An antibody Fv against the TGS domain of Obg-like ATPase 1

The target was the TGS domain of Obg-like ATPase 1 from Arabidopsis thaliana. Its site was a largely polar patch of loops, strands and helices, rich in lysine, arginine and glutamine.

Target sequence: NLIYFFTAGPDEVKCWQIRRQSKAPQAAGAIHTDFERGFICAEVMKFEDLKELGNEPAVKAAGKYRQEGKTYVVQDGDIIFFKF

Starting Fv: VH: QVQLVQSGAEVKKPGSSVKVSCKASGGSFSDYYVHWVRQAPGQGLEWMGEISPLSGSTDYNQRFKGRVTITADESTSTAYMELSSLRSEDTAVYYCAREDPSYGTDPMAIWGQGTLVTVSS VL: DIVMTQTPLSLSVTPGQPASISCRSSQSLVLSNGRNYLHWYLQKPGQSPQLLIYEASNRASGVPDRFSGSGSGTDFTLKISRVEAEDVGVYYCMQNLRITDTFGQGTKLEIK

Backbone model:
Amino acid sequence: NLIYFFTAGPDEVKCWQIRRQSKAPQAAGAIHTDFERGFICAEVMKFEDLKELGNEPAVKAAGKYRQEGKTYVVQDGDIIFFKF
Amino acid sequence: QVQLVQSGAEVKKPGSSVKVSCKASGGSFSDYYVHWVRQAPGQGLEWMGEISPLSGSTDYNQRFKGRVTITADESTSTAYMELSSLRSEDTAVYYCAREDPSYGTDPMAIWGQGTLVTVSS
Amino acid sequence: DIVMTQTPLSLSVTPGQPASISCRSSQSLVLSNGRNYLHWYLQKPGQSPQLLIYEASNRASGVPDRFSGSGSGTDFTLKISRVEAEDVGVYYCMQNLRITDTFGQGTKLEIK
């Protein structure tokens, strides 16, 4: 009933545990409670796509790095950059 | 087919609280977000907040700041909305509504019948 | 909060004639994923709201094809090609892009 996602920050990549069926704002709240209310959108890519394509620009160029709104349900293995 | 059945109408005095229930039947409860929306007489729709019954996470319209509490009980497939410090302006029909992810971006698709709450002295 | 503005607020239509309702948002409702976080609801007299159109242009299950939605970003339109008596009620646009869902003021449709 738990899933894992990753955040990509300037200095680090972290792994986070959340319950299945959590929306992007709730996932941001798992990082810090203030992030849920401040949520604007999430930029999401799959771990597998990044591994295959090598870097974020390549994933973006392939159309596999997408913006998602507040209704996006986070999937296991998502790599997420939150915007506030 | 999923139905949302709400508790009956209530008459309340200013300063008191009301707790409206919303019971899901005919389908799963925990996997879908439940929203609360109210409608004052002759007025439009106003979103109050949402809950994930599975994760327990809530979000609220800041207009209600501190007065609304949304909860869910998985064992009874029931969501609740409690509004405190009632004022006459809170007289409204209160709806629960459930998301349906089969519609993209998860709009509120399944609605309860509404619960009239009347606040009068 | 994103402000949703509907025009007109009221319209009276002869049966069989078309109707058009406009909805404008204070911020763009489309993301780079191409999806518009804009939905239309109909509330018939004495009933709960019902989903009519999702993602600006897609009809919900059971909605007749005389209803169509269009637009993107900040300007959206709901059209009824031939109004029928059962279409009376109040139409609302709604956005769920930002944390606080917001509705337009509603457009009341009446039959002449």
């Amino acid at each position: 009933n738990l899933i894992y996602f990753f955040t990509a920050g300037p200095d680090e990549v972290k792994c986070w545990q959340i319950r299945r069926q959590s929306k992007a704002p709730q996932a941001a709240g798992a990082i810090h409670t203030d992030f849920e209310r401040g949520f604007i959108c999430a930029e999401v890519m799959k771990f597998e796509d990044l591994k295959e394509l090598g870097n974020e620009p390549a994933v973006k160029a392939a159309g596999k790095y997408r913006q998602e709104g507040k209704t996006y349900v986070v999937q296991d293995g998502d790599i997420i950059f939150f915007k506030f | 087919q999923v139905q949302l059945v709400q508790s009956g109408a209530e008459v309340k005095k200013p300063g008191s609280s009301v707790k409206v229930s919303c019971k899901a039947s005919g389908g799963s409860f925990s996997d879908y977000y439940v929203h609360w929306v109210r409608q004052a007489p002759g007025q439009g729709l106003e979103w109050m907040g949402e809950i994930s019954p599975l994760s327990g996470s809530t979000d609220y319209n800041q207009r209600f700041k501190g007065r609304v509490t949304i909860t869910a009980d998985e064992s009874t497939s029931t969501a609740y909305m409690e509004l405190s410090s009632l004022r006459s302006e809170d007289t409204a029909v209160y709806y629960c509504a459930r998301e349906d992810p089969s519609y993209g971006t998860d709009p509120m698709a399944i609605w309860g019948q509404g619960t009239l709450v009347t606040v009068s002295s | 909060d994103i402000v949703m503005t509907q025009t007109p607020l009221s319209l009276s239509v002869t049966p069989g004639q078309p109707a058009s309702i406009s909805c404008r948002s204070s911020q763009s409702l489309v993301l780079s994923n191409g999806r518009n976080y804009l939905h239309w609801y109909l509330q018939k007299p004495g009933q709960s709201p019902q989903l009519l159109i999702y993602e600006a242009s897609n009809r919900a299950s059971g909605v007749p094809d005389r209803f169509s939605g269009s637009g993107s970003g900040t300007d959206f339109t709901l059209k009824i090609s031939r109004v029928e008596a059962e279409d009376v009620g109040v139409y609302y646009c709604m956005q769920n892009l930002r944390i606080t869902d917001t509705f337009g003021q509603g457009t009341k449709l009446e039959i002449k």

Every effect on binding described here was computed, as was every structure, and none was measured. Binder residues carry the prefix H: (heavy chain) or L: (light chain), target residues carry none, and numbering is sequential along each chain. Each mutant was made from, and compared with, the best design so far, called the reference.

The first mutant combined H:Tyr33→Trp and L:Asp101→Ile. The tyrosine had lain against Lys23 and Gln26, hydrogen bonding to Gln26 and the backbone of Gln21 and Lys23, while the aspartate formed a salt bridge with Lys70. The pair was predicted to be neutral and was not kept. Tryptophan preserved the packing without the hydrogen bonds, and isoleucine only grazed Lys70. Lys23 switched partners from H:Glu50 to H:Asp106, and such rearrangement may have offset the losses.

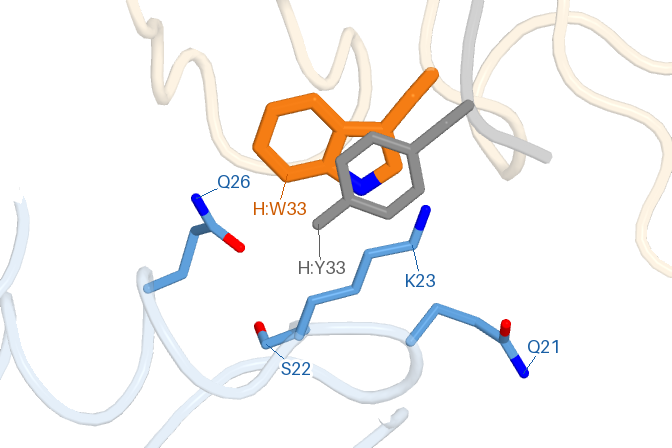
H:Tyr33→Trp is shown with the old side chain gray, the new one orange, and target residues Gln21, Ser22, Lys23 and Gln26 blue. Only one of the repeated predictions is pictured each time, with dashes for its possible hydrogen bonds; the discussion ignores those that don't recur across predictions.

Next came H:Asp31→Pro and H:Ser55→Gln, replacing a salt bridge partner of Arg20 and a serine resting on Arg19. This mutant was predicted to be beneficial and became the reference. Proline made no lasting contact, but glutamine kept the Arg19 contact and hydrogen bonded to Ser22. Lys23 again moved to H:Asp106. The longer reach of the amide may have helped, although neither mutation was tested alone.

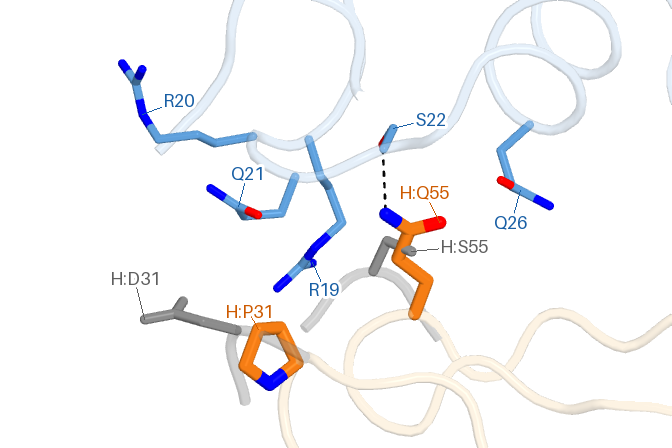
H:Ser55→Gln and H:Asp31→Pro are shown with target residues Arg19, Arg20 and Ser22.

H:Tyr33→Trp was then paired with H:Asp106→Gln. The tyrosine had contacted Lys23 and Gln26, and the aspartate had bridged to Lys23 and touched Thr71. The predicted effect was neutral, so the reference stood. Tryptophan again packed without hydrogen bonding, and glutamine bonded to the Thr71 backbone. Either aromatic ring seemed able to cover the long side chains of Lys23 and Gln26.

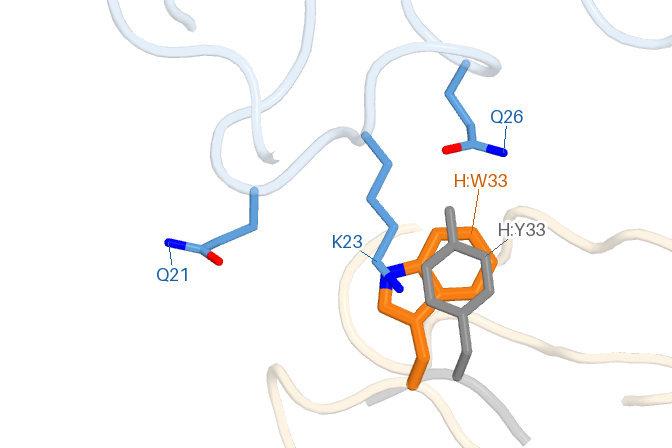
H:Tyr33→Trp is shown beside target residues Gln21, Lys23 and Gln26.

Another mutant carried H:Pro31→Asp, H:Leu54→Gly and H:Gln55→Ser. The proline had no steady partner, the leucine skimmed Arg19 through Gln21, and the glutamine engaged Arg19 and Ser22. Together the mutations were predicted to be deleterious. Aspartate regained Arg20, glycine scarcely reached the target, and serine hydrogen bonded to Arg19 and the Arg20 backbone. Losing the Ser22 bond and the packing of H:Tyr33 on Gln26 may have outweighed these gains.

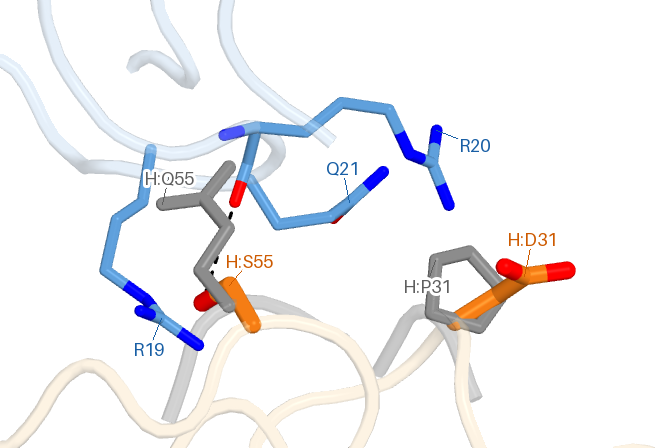
H:Gln55→Ser and H:Pro31→Asp are shown near target residues Arg19, Arg20 and Gln21, with the old binder laid onto the new pose.

H:Tyr33→Trp was next combined with L:Leu31→Ile, altering the ring over Lys23 and Gln26 and a leucine lying against Gln67 and Glu68. The result was predicted to be deleterious. Both new residues kept those packing partners, but the ring's hydrogen bond to Gln26 disappeared, and H:Asp106 lost Lys23 and Thr71. Since tryptophan had appeared in two neutral mutants, suspicion fell on isoleucine, whose branch near the backbone may have fitted less well.

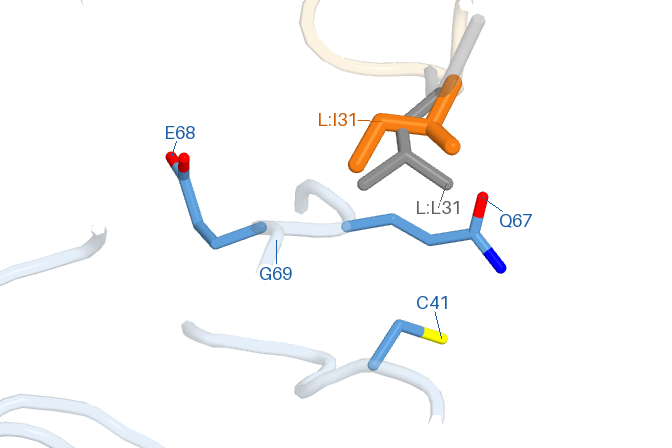
L:Leu31→Ile is shown with target residues Cys41, Gln67, Glu68 and Gly69.

H:Pro31→Asp and H:Leu54→Gly returned alongside H:Asp106→Pro. Of the old residues, only the aspartate had held firm contacts, with Lys23 and Thr71. Predicted to be slightly beneficial, this mutant became the reference. H:Asp31 now leaned on Gln21, the glycine backbone hydrogen bonded to Arg19, and H:Pro106 had no steady partner. Glycine may have eased the approach to Arg19 while proline stiffened the third heavy-chain loop, but their contributions could not be separated.

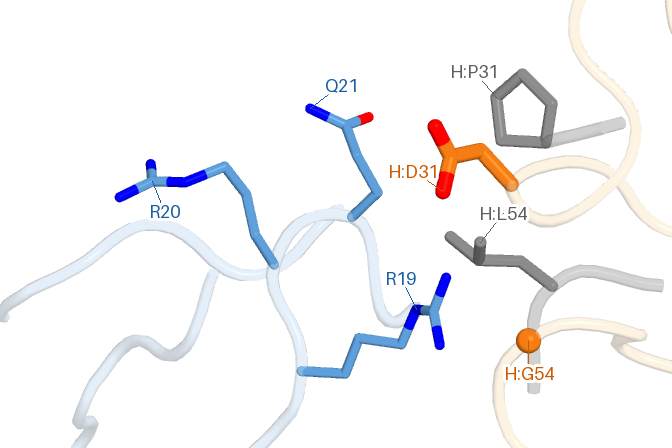
H:Pro31→Asp and H:Leu54→Gly are shown beside target residues Arg19, Arg20 and Gln21.

H:Thr105→Glu changed a residue with no persistent target contact in the reference. It was predicted to be beneficial and was carried forward. The glutamate made no steady contact either, so direct recognition did not explain the gain. Elsewhere, H:Pro101 settled against Val73, L:Asn96 met Thr71, and H:Tyr33 recovered its bond to the Gln21 backbone. A change in loop position or distant attraction to the basic site may have contributed.

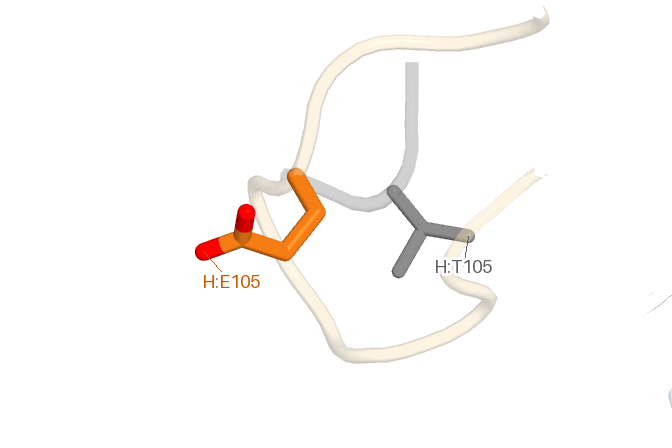
H:Thr105→Glu is shown with no target residue near enough to draw.

The following mutant joined H:Gln55→Leu, L:Ser32→His and L:Asn33→His. The glutamine had contacted Arg19 and Ser22. Both light-chain residues had bonded to the Gln67 backbone, and the asparagine also to Glu68. The combination was predicted to be deleterious. Leucine lay against Arg19 and Gln26, L:His32 bonded to the Gln67 side chain, and L:His33 reached the Tyr65 backbone. The bulkier rings probably disrupted the close fit along Gln67, though the lost Ser22 bond could also have mattered.

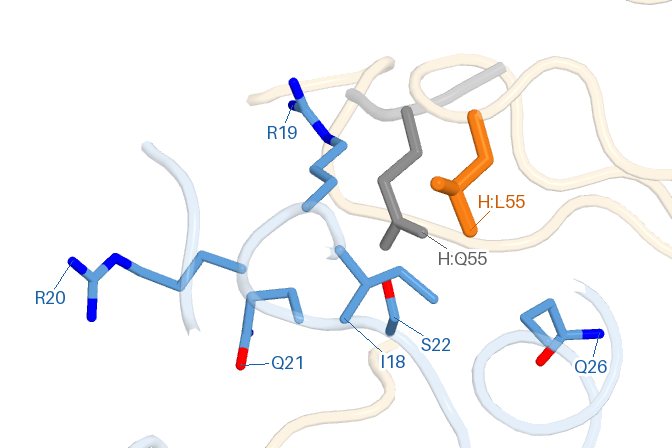
H:Gln55→Leu is shown among target residues including Arg19, Ser22 and Gln26.

H:Thr58→Glu replaced a threonine that only brushed Glu36. The mutation was predicted to be neutral and was set aside. Glutamate remained just as marginal, probably too peripheral for its charge to matter.

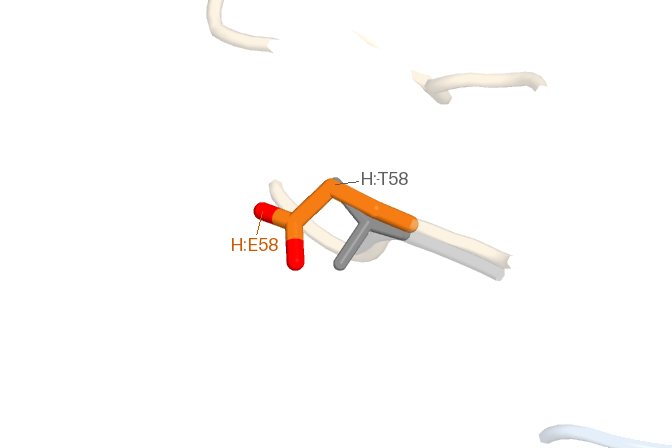
H:Thr58→Glu is shown with no target residue within drawing range.

H:Asp59→Gln altered an aspartate lying close to the like-charged Glu36. Its predicted effect was deleterious, even though glutamine removed the apparent repulsion and hydrogen bonded to Glu36. Across the interface, L:Leu97 lost its backbone bond with Lys70 and L:Arg98 left Ile40. The local gain may therefore have come at the expense of the light chain's fit.

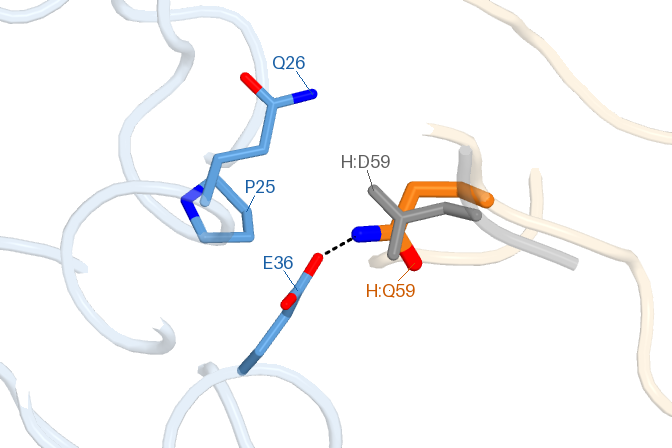
H:Asp59→Gln is shown with target residues Pro25, Gln26 and Glu36.

H:Glu50→Ser, L:Asn96→Ser and L:Leu97→Gln were introduced together. In the reference, the glutamate bridged both Lys23 and Lys70, the asparagine touched Thr71, and the leucine bonded backbone to backbone with Lys70. This mutant was predicted to be strongly deleterious, and the Fv shifted on the target. H:Ser50 had no steady contact, L:Ser96 grazed Lys70, and L:Gln97 bonded to the Ile40 backbone. Removing a charge shared by two lysines was a plausible cause, but was not tested alone.

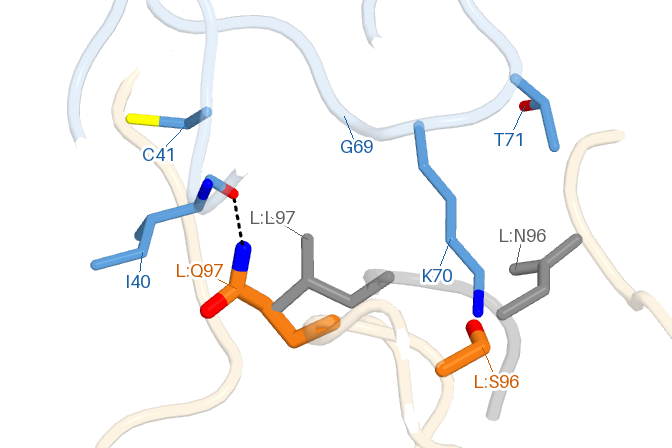
L:Leu97→Gln and L:Asn96→Ser are shown near target residues Ile40, Lys70 and Thr71.

L:Asn33→Thr changed the residue that spanned Arg66 through Glu68 and hydrogen bonded to Glu68 and the Gln67 backbone. The substitution was predicted to be deleterious. Threonine retained only the Arg66 contact, and neighboring L:Ser32 lost a bond to Gln67. Although polar, threonine apparently lacked the reach and geometry of the amide.

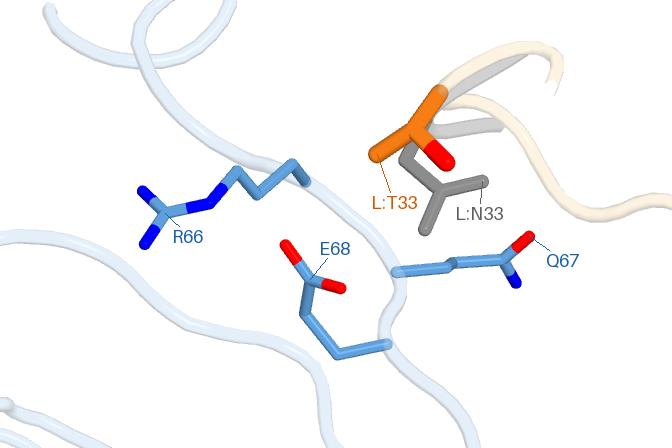
L:Asn33→Thr is shown beside target residues Arg66, Gln67 and Glu68.

L:Leu31→Thr and L:Arg98→Gln replaced the leucine against Gln67 and Glu68 and an arginine resting on Ile40. The prediction was deleterious. Threonine bonded to the Gln67 backbone but lost Glu68, while glutamine made only glancing contacts. Like isoleucine, threonine branches near the backbone, a shape that may have suited this position poorly.

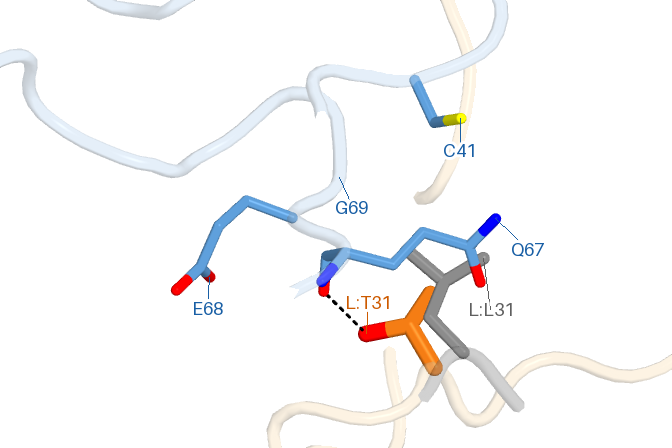
L:Leu31→Thr is shown with target residues Cys41, Gln67, Glu68 and Gly69.

H:Gln55→Ser was also combined with L:Arg98→Gln, changing the partner of Arg19 and Ser22 and that of Ile40. This pair was predicted to be neutral, leaving the reference in place. Serine kept the Arg19 contact without the Ser22 bond, and glutamine merely brushed Lys70. Neither old side chain seemed essential here, which pointed toward L:Leu31→Thr as the likelier liability in the preceding mutant.

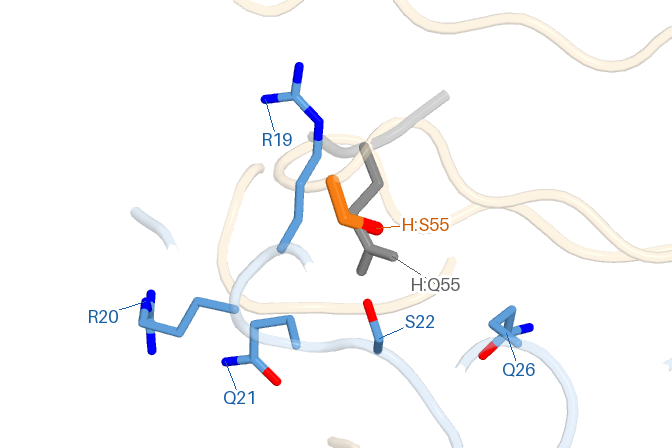
H:Gln55→Ser is shown near target residues Arg19, Ser22 and Gln26.

The best design overall carried H:Leu54→Gly, H:Ser55→Gln, H:Thr105→Glu and H:Asp106→Pro, with H:Asp31 restored. Relative to the start, these mutations together were predicted to be strongly beneficial, and the interface was modelled with confidence.

Final Fv: VH: QVQLVQSGAEVKKPGSSVKVSCKASGGSFSDYYVHWVRQAPGQGLEWMGEISPGQGSTDYNQRFKGRVTITADESTSTAYMELSSLRSEDTAVYYCAREDPSYGEPPMAIWGQGTLVTVSS VL: DIVMTQTPLSLSVTPGQPASISCRSSQSLVLSNGRNYLHWYLQKPGQSPQLLIYEASNRASGVPDRFSGSGSGTDFTLKISRVEAEDVGVYYCMQNLRITDTFGQGTKLEIK

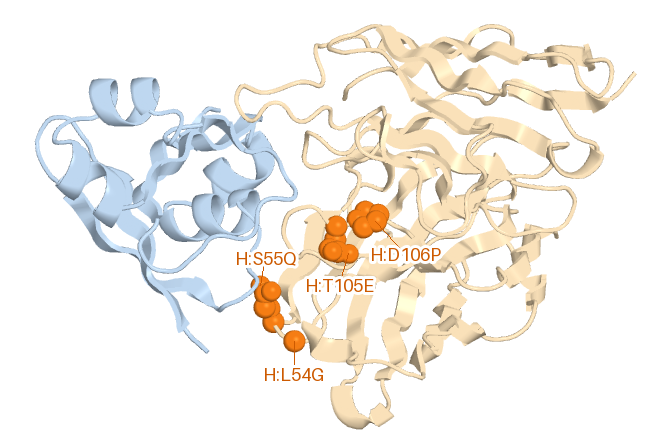
The whole final complex is shown with the target pale blue, the binder pale orange, and side chains that differ from the start as orange spheres.

For this target, the predictions favored a binder that met Lys23 and Lys70 with acidic side chains, H:Glu50 reaching both and H:Glu99 and L:Asp101 one each, although the last was replaceable in one mutant. They also favored a close fit along Arg66 through Glu68, with L:Leu31 for packing and small, polar L:Ser32 and L:Asn33 for hydrogen bonds. An aromatic ring at H:33 covered Lys23, with no evident advantage for tryptophan. Glutamine or serine served at H:55 beside Arg19, and acidic residues were preferred at H:59 and H:105 without forming salt bridges. The predictions argued against isoleucine or threonine at L:31, against replacing L:Asn33, against changing H:Glu50 together with the third light-chain loop, and against assuming that an added hydrogen bond improved the whole interface.